The surface this binder covers on bacterial galactoside O-acetyltransferase is made of strands and their adjoining loops, with aromatic and aliphatic side chains set among polar and charged ones. The binder is a helical miniprotein of 71 residues, and each trial mutates the running best. None of these binders was made or tested, so the structures and binding effects are all predictions.

Target sequence: MKPTVLASGIWHMLLGYVHLRRCTRVGRRPRVYGRPAIINRGSIEIGERFLFFSTTVRSELITHPGGRIAIGDRVFLNYGASLSAHEEIRIGNGCQIGSYACLMDNDYHRVEDRNALGESKPIVLEDNVWLGVRVIVLKGVTIGKNAVIGAGSVVTKDVPPNSLAAGAPARVVRTFGAPEEARES

Starting binder sequence: DDDRIVEALRRFREENPGAPRGERDRAAARLARRLKREFGLSANVDQVLAMVGVNDPEVQRYRLRMVREMQ

Co-folded model of the target and the binder:
Amino acid sequence: MKPTVLASGIWHMLLGYVHLRRCTRVGRRPRVYGRPAIINRGSIEIGERFLFFSTTVRSELITHPGGRIAIGDRVFLNYGASLSAHEEIRIGNGCQIGSYACLMDNDYHRVEDRNALGESKPIVLEDNVWLGVRVIVLKGVTIGKNAVIGAGSVVTKDVPPNSLAAGAPARVVRTFGAPEEARES
Amino acid sequence: DDDRIVEALRRFREENPGAPRGERDRAAARLARRLKREFGLSANVDQVLAMVGVNDPEVQRYRLRMVREMQ
């Protein structure tokens, strides 16, 4: 095995521990590529085997006071993705988050009132949710397990489990039967 | 080539019904290597298992496209 390949794998795991140390808790074997922005003024908890790309464009995980980001196991977060929590963003196990995805649980009010923030409502992605490139998820949305959100979509309402949704605003395009993996693993 | 990949996913499901977890993971790893070799698709074991678990060819095509975009 070439030393460069081995060193790169270990190096990115070491970078995972370094770049994610400001998180409240991080599970085993994270890998980080590039330099993400981590601003933890609340709680950021991450499960095992987190894969976090911040290479081409910096990705960010931001919690405001009282805010919480909870990421499960085996989550992939591509470059340019931004999670910003005033209350809660929860990402289930196995979720795949495309580049430039944007999840914000607050819609921010007009700037002229510097002390007035918009209302916050939790964002929840259940297990095995796949978000395409440049998907935007608005406050208060729950995306059901195994759902797939097409690239460029703006998700303004809940998406049922086992659904394919797309568009701005996103609409359910089709549903499918519960995956065999969900029952038997 | 998407049709051939979808067919490979279907065959995997038919050949591994109720397989023990370890055996299923090993079979998925073999499928992942085959998909890389034959079609240039770089998918990890978890992504392969997620694709084979969905019994819907059109949803499998969407997930397949997303795997390509996540590279």

What happens when the binder receives Ala50Ile in helix 3 and Met70Leu in helix 4? The starting design cannot be placed reliably on the target, so neither old residue has known contacts. The variant comes out behind in the prediction, and both mutations are dropped. Its placement is also uncertain, leaving no contacts to explain the result.

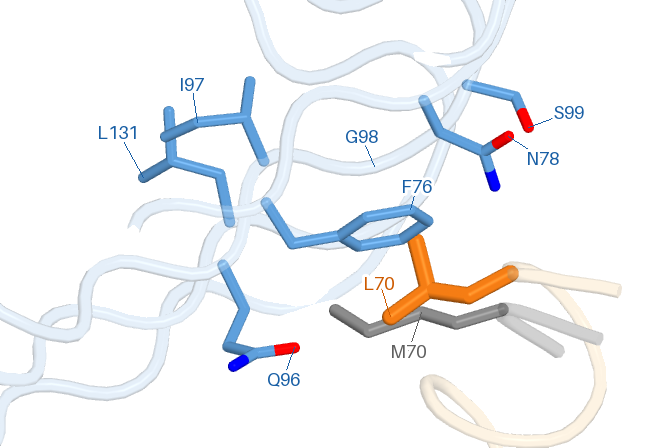
Met70Leu near target Phe76, Asn78 and Ser99, with the old side chain gray, the new one orange and the target's residues blue. These views use one predicted model apiece and draw its polar contacts as dashes; the description keeps to bonds found in a majority of the models.

What does Arg63Met do in helix 4, where the arginine likewise has no assignable partners? It gives a far better predicted binder, which becomes the running best. The design now has a defined position, with Met63 against target Trp130 and Val148. A flexible, uncharged side chain probably suits this hydrophobic patch better than arginine, whose charge is costly to bury.

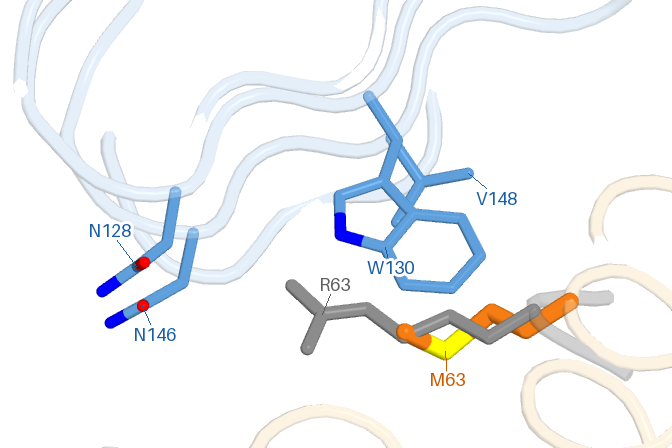
Arg63Met beside target Asn128, Trp130, Asn146 and Val148.

How does the design respond to Gly53Arg in helix 3 with Met66Ala in helix 4? Gly53 only grazes target Pro179, while Met66 rests on target Trp130 and Val148. The pair comes out ahead in the prediction and is kept. Arg53 lies against target Asn128, and Ala66 still meets Trp130. Binder Val59 and Met70 gain contacts with target Val148 and Val133, respectively, although binder Asp46 loses its salt bridge to target Arg74 and binder Tyr62 leaves target Gly150. The smaller alanine may let helix 4 settle differently, but either mutation could account for the gain.

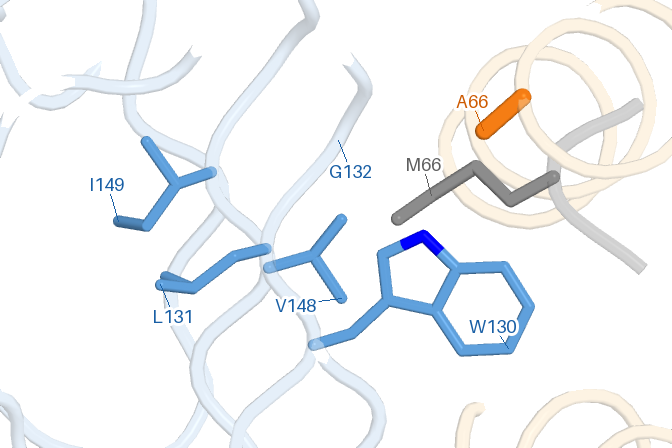
Met66Ala beside target Trp130, Gly132 and Val148.

What follows from Arg21Pro in helix 2 and Ala66Arg in helix 4? Arg21 sits near the like charges of target Arg49 and Arg74, and Ala66 touches target Trp130. The prediction puts this variant far behind, so it is discarded. It has no dependable placement. Arginine may be too bulky and charged beside Trp130, or proline may disturb helix 2.

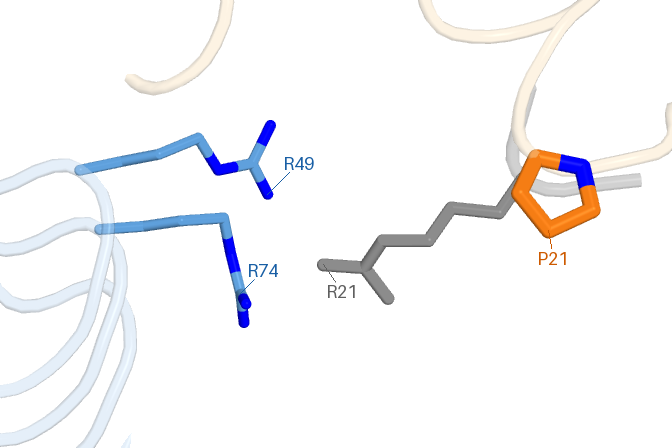
Arg21Pro, overlaid on the earlier design's pose, near target Arg49 and Arg74.

How do Val54Tyr in helix 3 and Met63Glu in helix 4 fare? Val54 contacts target Phe176, and Met63 covers target Trp130 and Val148. The result is a far poorer predicted binder, and the running best stands. The variant's position on the target is unresolved. Glutamate plausibly repeats the problem of a charge at position 63, though tyrosine could also crowd Phe176.

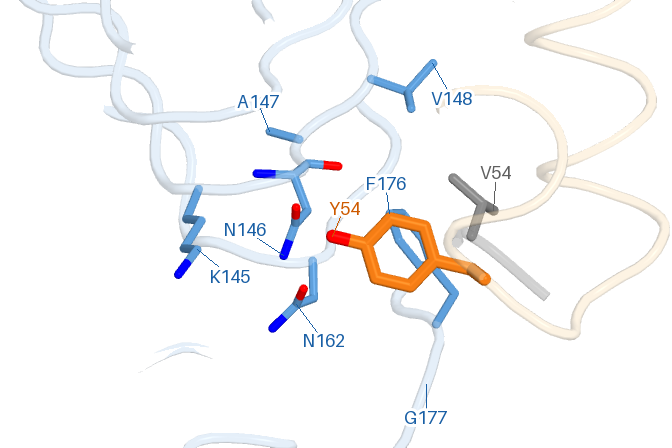
Val54Tyr, overlaid on the earlier design's pose, near target Asn146, Val148 and Phe176.

What is the effect of Asp56Ile, in the loop between helices 3 and 4? Asp56 lies against target Arg174 and Phe176 and forms a salt bridge with the arginine. This mutation comes out far behind in the prediction and is not kept. No clear binding arrangement survives. Isoleucine cannot pair with a charge, so the lost bridge is a likely cause, perhaps along with a change in loop shape.

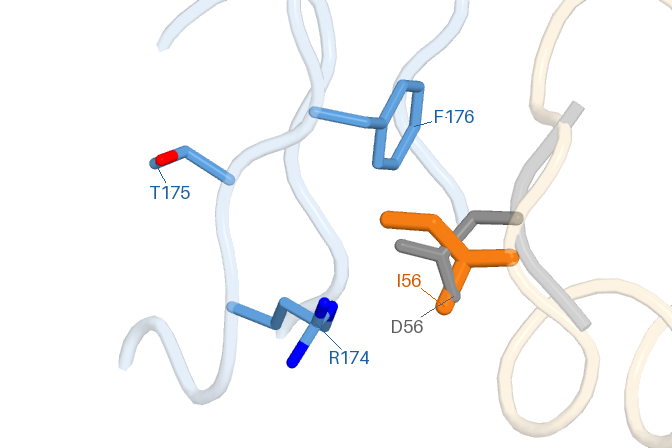
Asp56Ile beside target Arg174, Thr175 and Phe176.

What if helix 3 takes both Gln47Val and Arg53Pro? Gln47 leans on target Trp130, and Arg53 on target Asn128. Together they make a much poorer predicted binder, and neither is retained. The binder can no longer be positioned with confidence. Proline lacks the backbone hydrogen that a helix needs, and valine also favors helices less than glutamine does, so helix 3 may be destabilized.

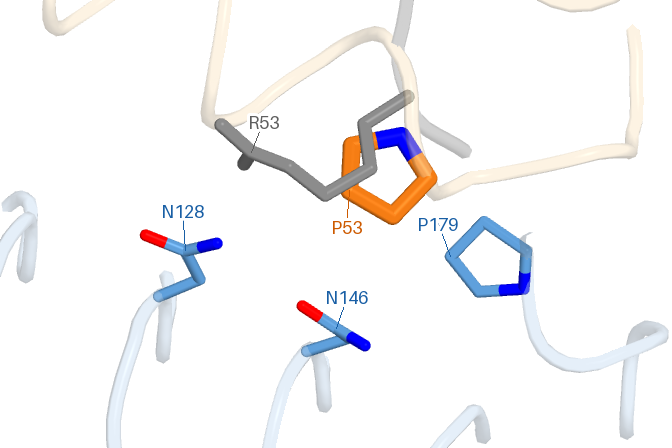
Arg53Pro beside target Asn128, Asn146 and Pro179.

Where do Arg33Glu in helix 2 and Met70Glu in helix 4 leave the design? Arg33 has no consistent target partner, while Met70 touches target Asn78, Gly98 and Val133. The variant comes out far ahead in the prediction and becomes the running best. Glu70 hydrogen-bonds to target Asn78 and to both the side chain and backbone of Ser99, makes a backbone hydrogen bond with Tyr79, and rests against Ser99 and Val133. Elsewhere, binder Arg21 gains a salt bridge to target Glu184, Gln47 reaches target Phe76, and Arg53 hydrogen-bonds to target Asn146. Glu70 seems to satisfy polar groups that methionine could not. Glu33 still has no steady contact, but its contribution cannot be separated out.

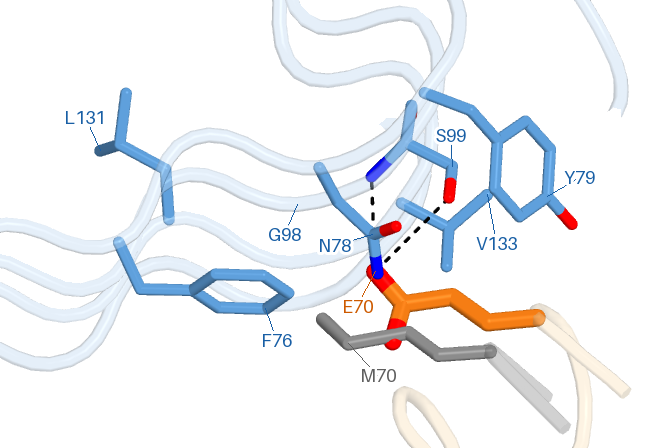
Met70Glu among target Asn78, Tyr79, Ser99 and Val133.

What comes of Asn44Ser, in the loop before helix 3, where asparagine just brushes target Leu51 and Phe76? It yields a poorer predicted binder and is set aside. Ser44 makes no lasting contact, binder Gln47 loses Phe76, and binder Met51 loses target Trp130. A shorter polar residue may leave this end of helix 3 less well supported.

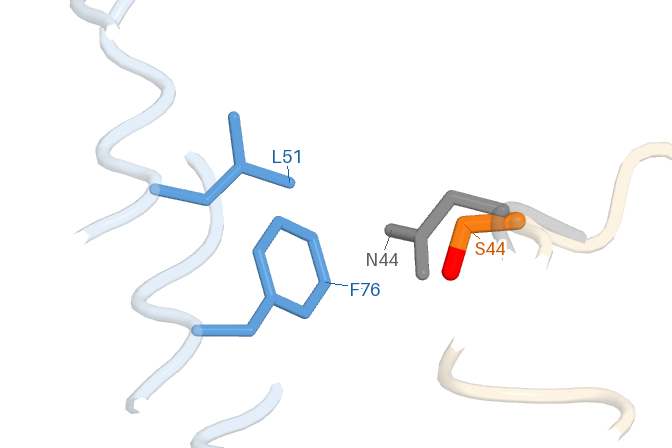
Asn44Ser beside target Leu51 and Phe76.

How does a variant with Gln47Leu in helix 3 and Val59Tyr in helix 4 compare? Gln47 contacts target Phe76 and Trp130, and Val59 nestles among target Val148, Leu164 and Phe176. In the prediction it falls far behind, leaving the running best unchanged. No trustworthy complex emerges. Tyrosine may be too large for the space valine fills, although the leucine could also be responsible.

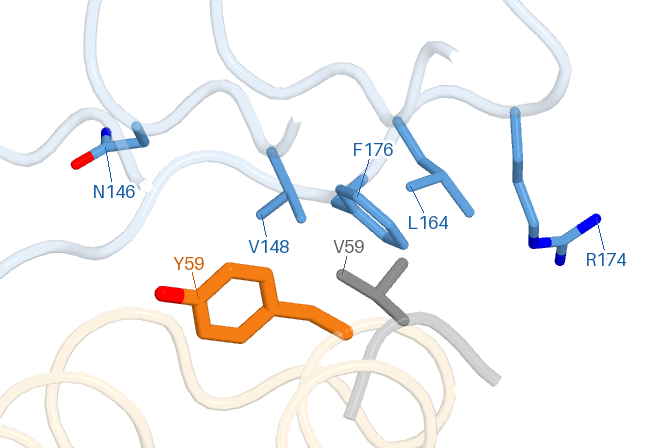
Val59Tyr among target Val148, Leu164 and Phe176.

What results from Asp56Leu in the loop and Met63Ala in helix 4? Asp56 pairs with target Arg174 and touches Phe176, while Met63 lies on target Trp130 and Val148. This is a far poorer predicted binder, and both mutations are dropped. Its placement is uncertain. Losing the salt bridge could be enough, as Asp56Ile suggests, and alanine also offers much less hydrophobic surface than methionine.

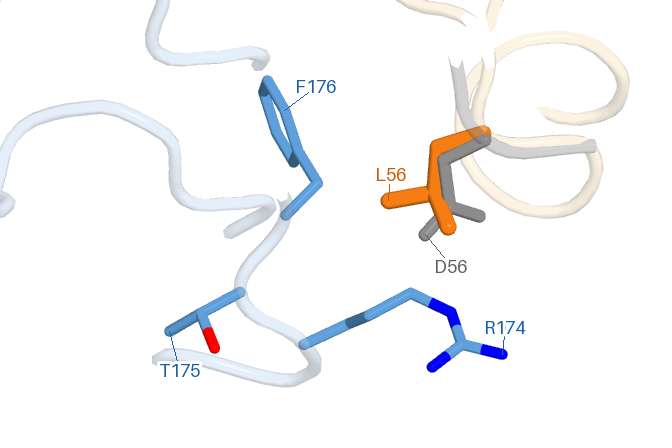
Asp56Leu, overlaid on the earlier design's pose, near target Arg174 and Phe176.

What about Asn44Tyr in the loop before helix 3, with Tyr62Ser in helix 4? Asn44 skims target Leu51 and Phe76, and Tyr62 meets target Leu164. The variant comes out about level in the prediction and is not adopted. Tyr44 rests on target Phe53 and Phe76, and Ser62 still reaches Leu164. Both mutations may be nearly neutral, or a gain at one may offset a loss at the other.

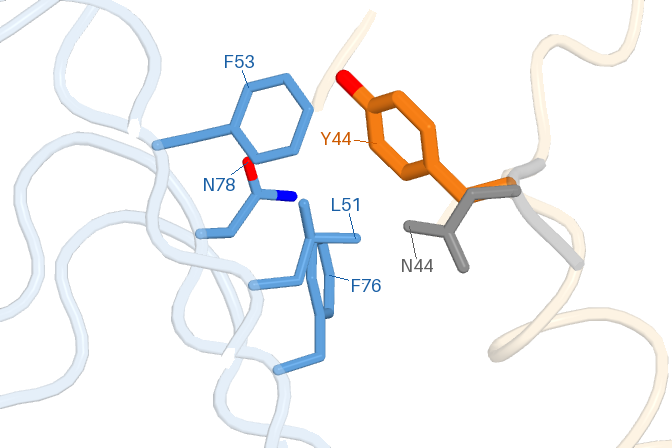
Asn44Tyr beside target Leu51, Phe53 and Phe76.

How does Ala50Gly fare in helix 3, where the alanine touches target Trp130? Predicted binding is about the same, and the running best keeps alanine. Gly50 only grazes target Gln96 and Trp130, while binder Asp46 gains a backbone hydrogen bond with Gln96. That bond may compensate for the missing methyl group.

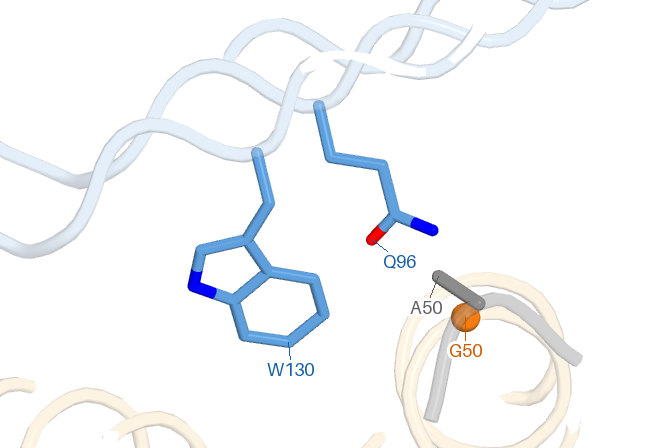
Ala50Gly beside target Gln96 and Trp130.

What do Arg21His in helix 2 and Asn44Val in the loop do together? Arg21 forms a salt bridge with target Glu184 but also lies against the like-charged target Arg74, and Asn44 hardly reaches target Leu51 and Phe76. They produce a better predicted binder, and both are carried forward. Val44 fits against target Leu51, Phe53 and Phe76, while His21 only brushes Glu184. Fuller hydrophobic contact, reduced charge repulsion or both could explain the gain.

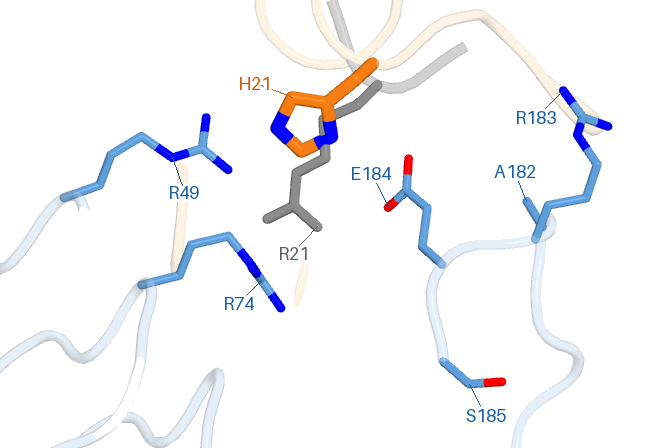
Arg21His near target Arg49, Arg74 and Glu184.

What happens with Arg53Gln in helix 3 and Met63Leu in helix 4? Arg53 touches target Asn128 and Pro179 and hydrogen-bonds to Asn146, while Met63 sits on target Trp130 and Val148. The pair comes out far behind in the prediction and is discarded. Gln53 retains only Asn128, whereas Leu63 keeps both of methionine's partners. Binder Tyr62 gains target Gly150, but binder Glu69 and Glu70 lose their packing against target Val133 and Ser99, respectively. The missing hydrogen bond may matter, or branched leucine may shift helix 4.

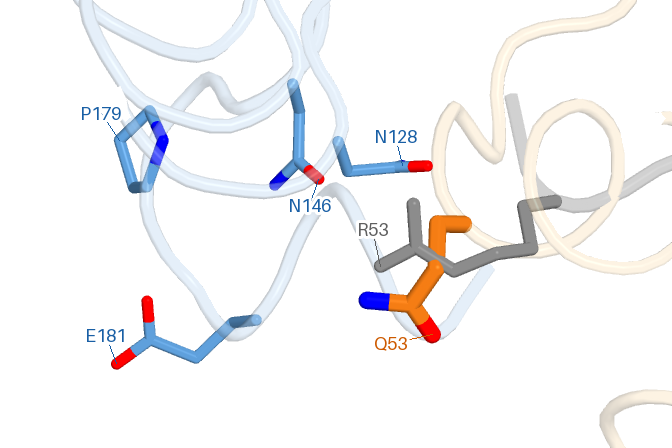
Arg53Gln beside target Asn128, Asn146 and Pro179.

The best design overall carries Arg21His, Arg33Glu, Asn44Val, Gly53Arg, Arg63Met, Met66Ala and Met70Glu. It is a far better predicted binder than the start, with a confidently modelled interface.

Its sequence: DDDRIVEALRRFREENPGAPHGERDRAAARLAERLKREFGLSAVVDQVLAMVRVNDPEVQRYMLRAVREEQ

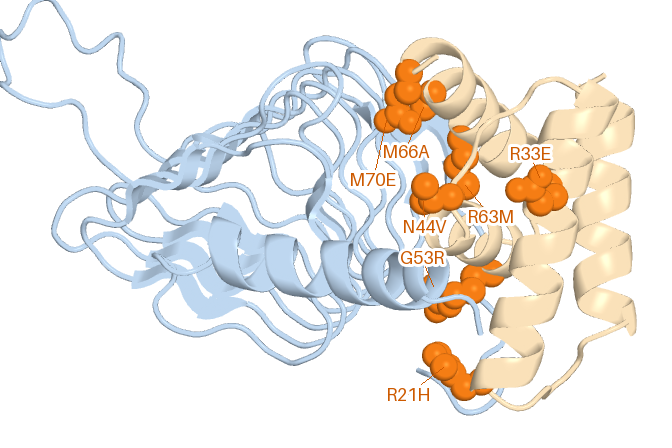
The whole final complex, with the target pale blue, the binder pale orange and the side chains that differ from the start as orange spheres.

Against this target, the predictions favor a hydrophobic center bordered by matched polar contacts. Methionine at binder position 63, on target Trp130 and Val148, has the clearest support, because it was introduced alone. Binder Gln47, Ala50, Met51 and Val67 also meet Trp130, while the compact Val54 and Val59 cover target Phe176. Around this center, the predictions favor aspartate at 56 for target Arg174. On the evidence of paired mutations, they also favor glutamate at 70 for target Asn78 and Ser99, arginine at 53 for target Asn146, and valine at 44 for target Leu51, Phe53 and Phe76.

The predictions disfavor a hydrophobic replacement at 56, serine at 44 and a charge at 63. With less certainty, since these mutations came with others, they also argue against proline at 21 or 53, tyrosine at 54 or 59, arginine at 66, and alanine or leucine in place of Met63.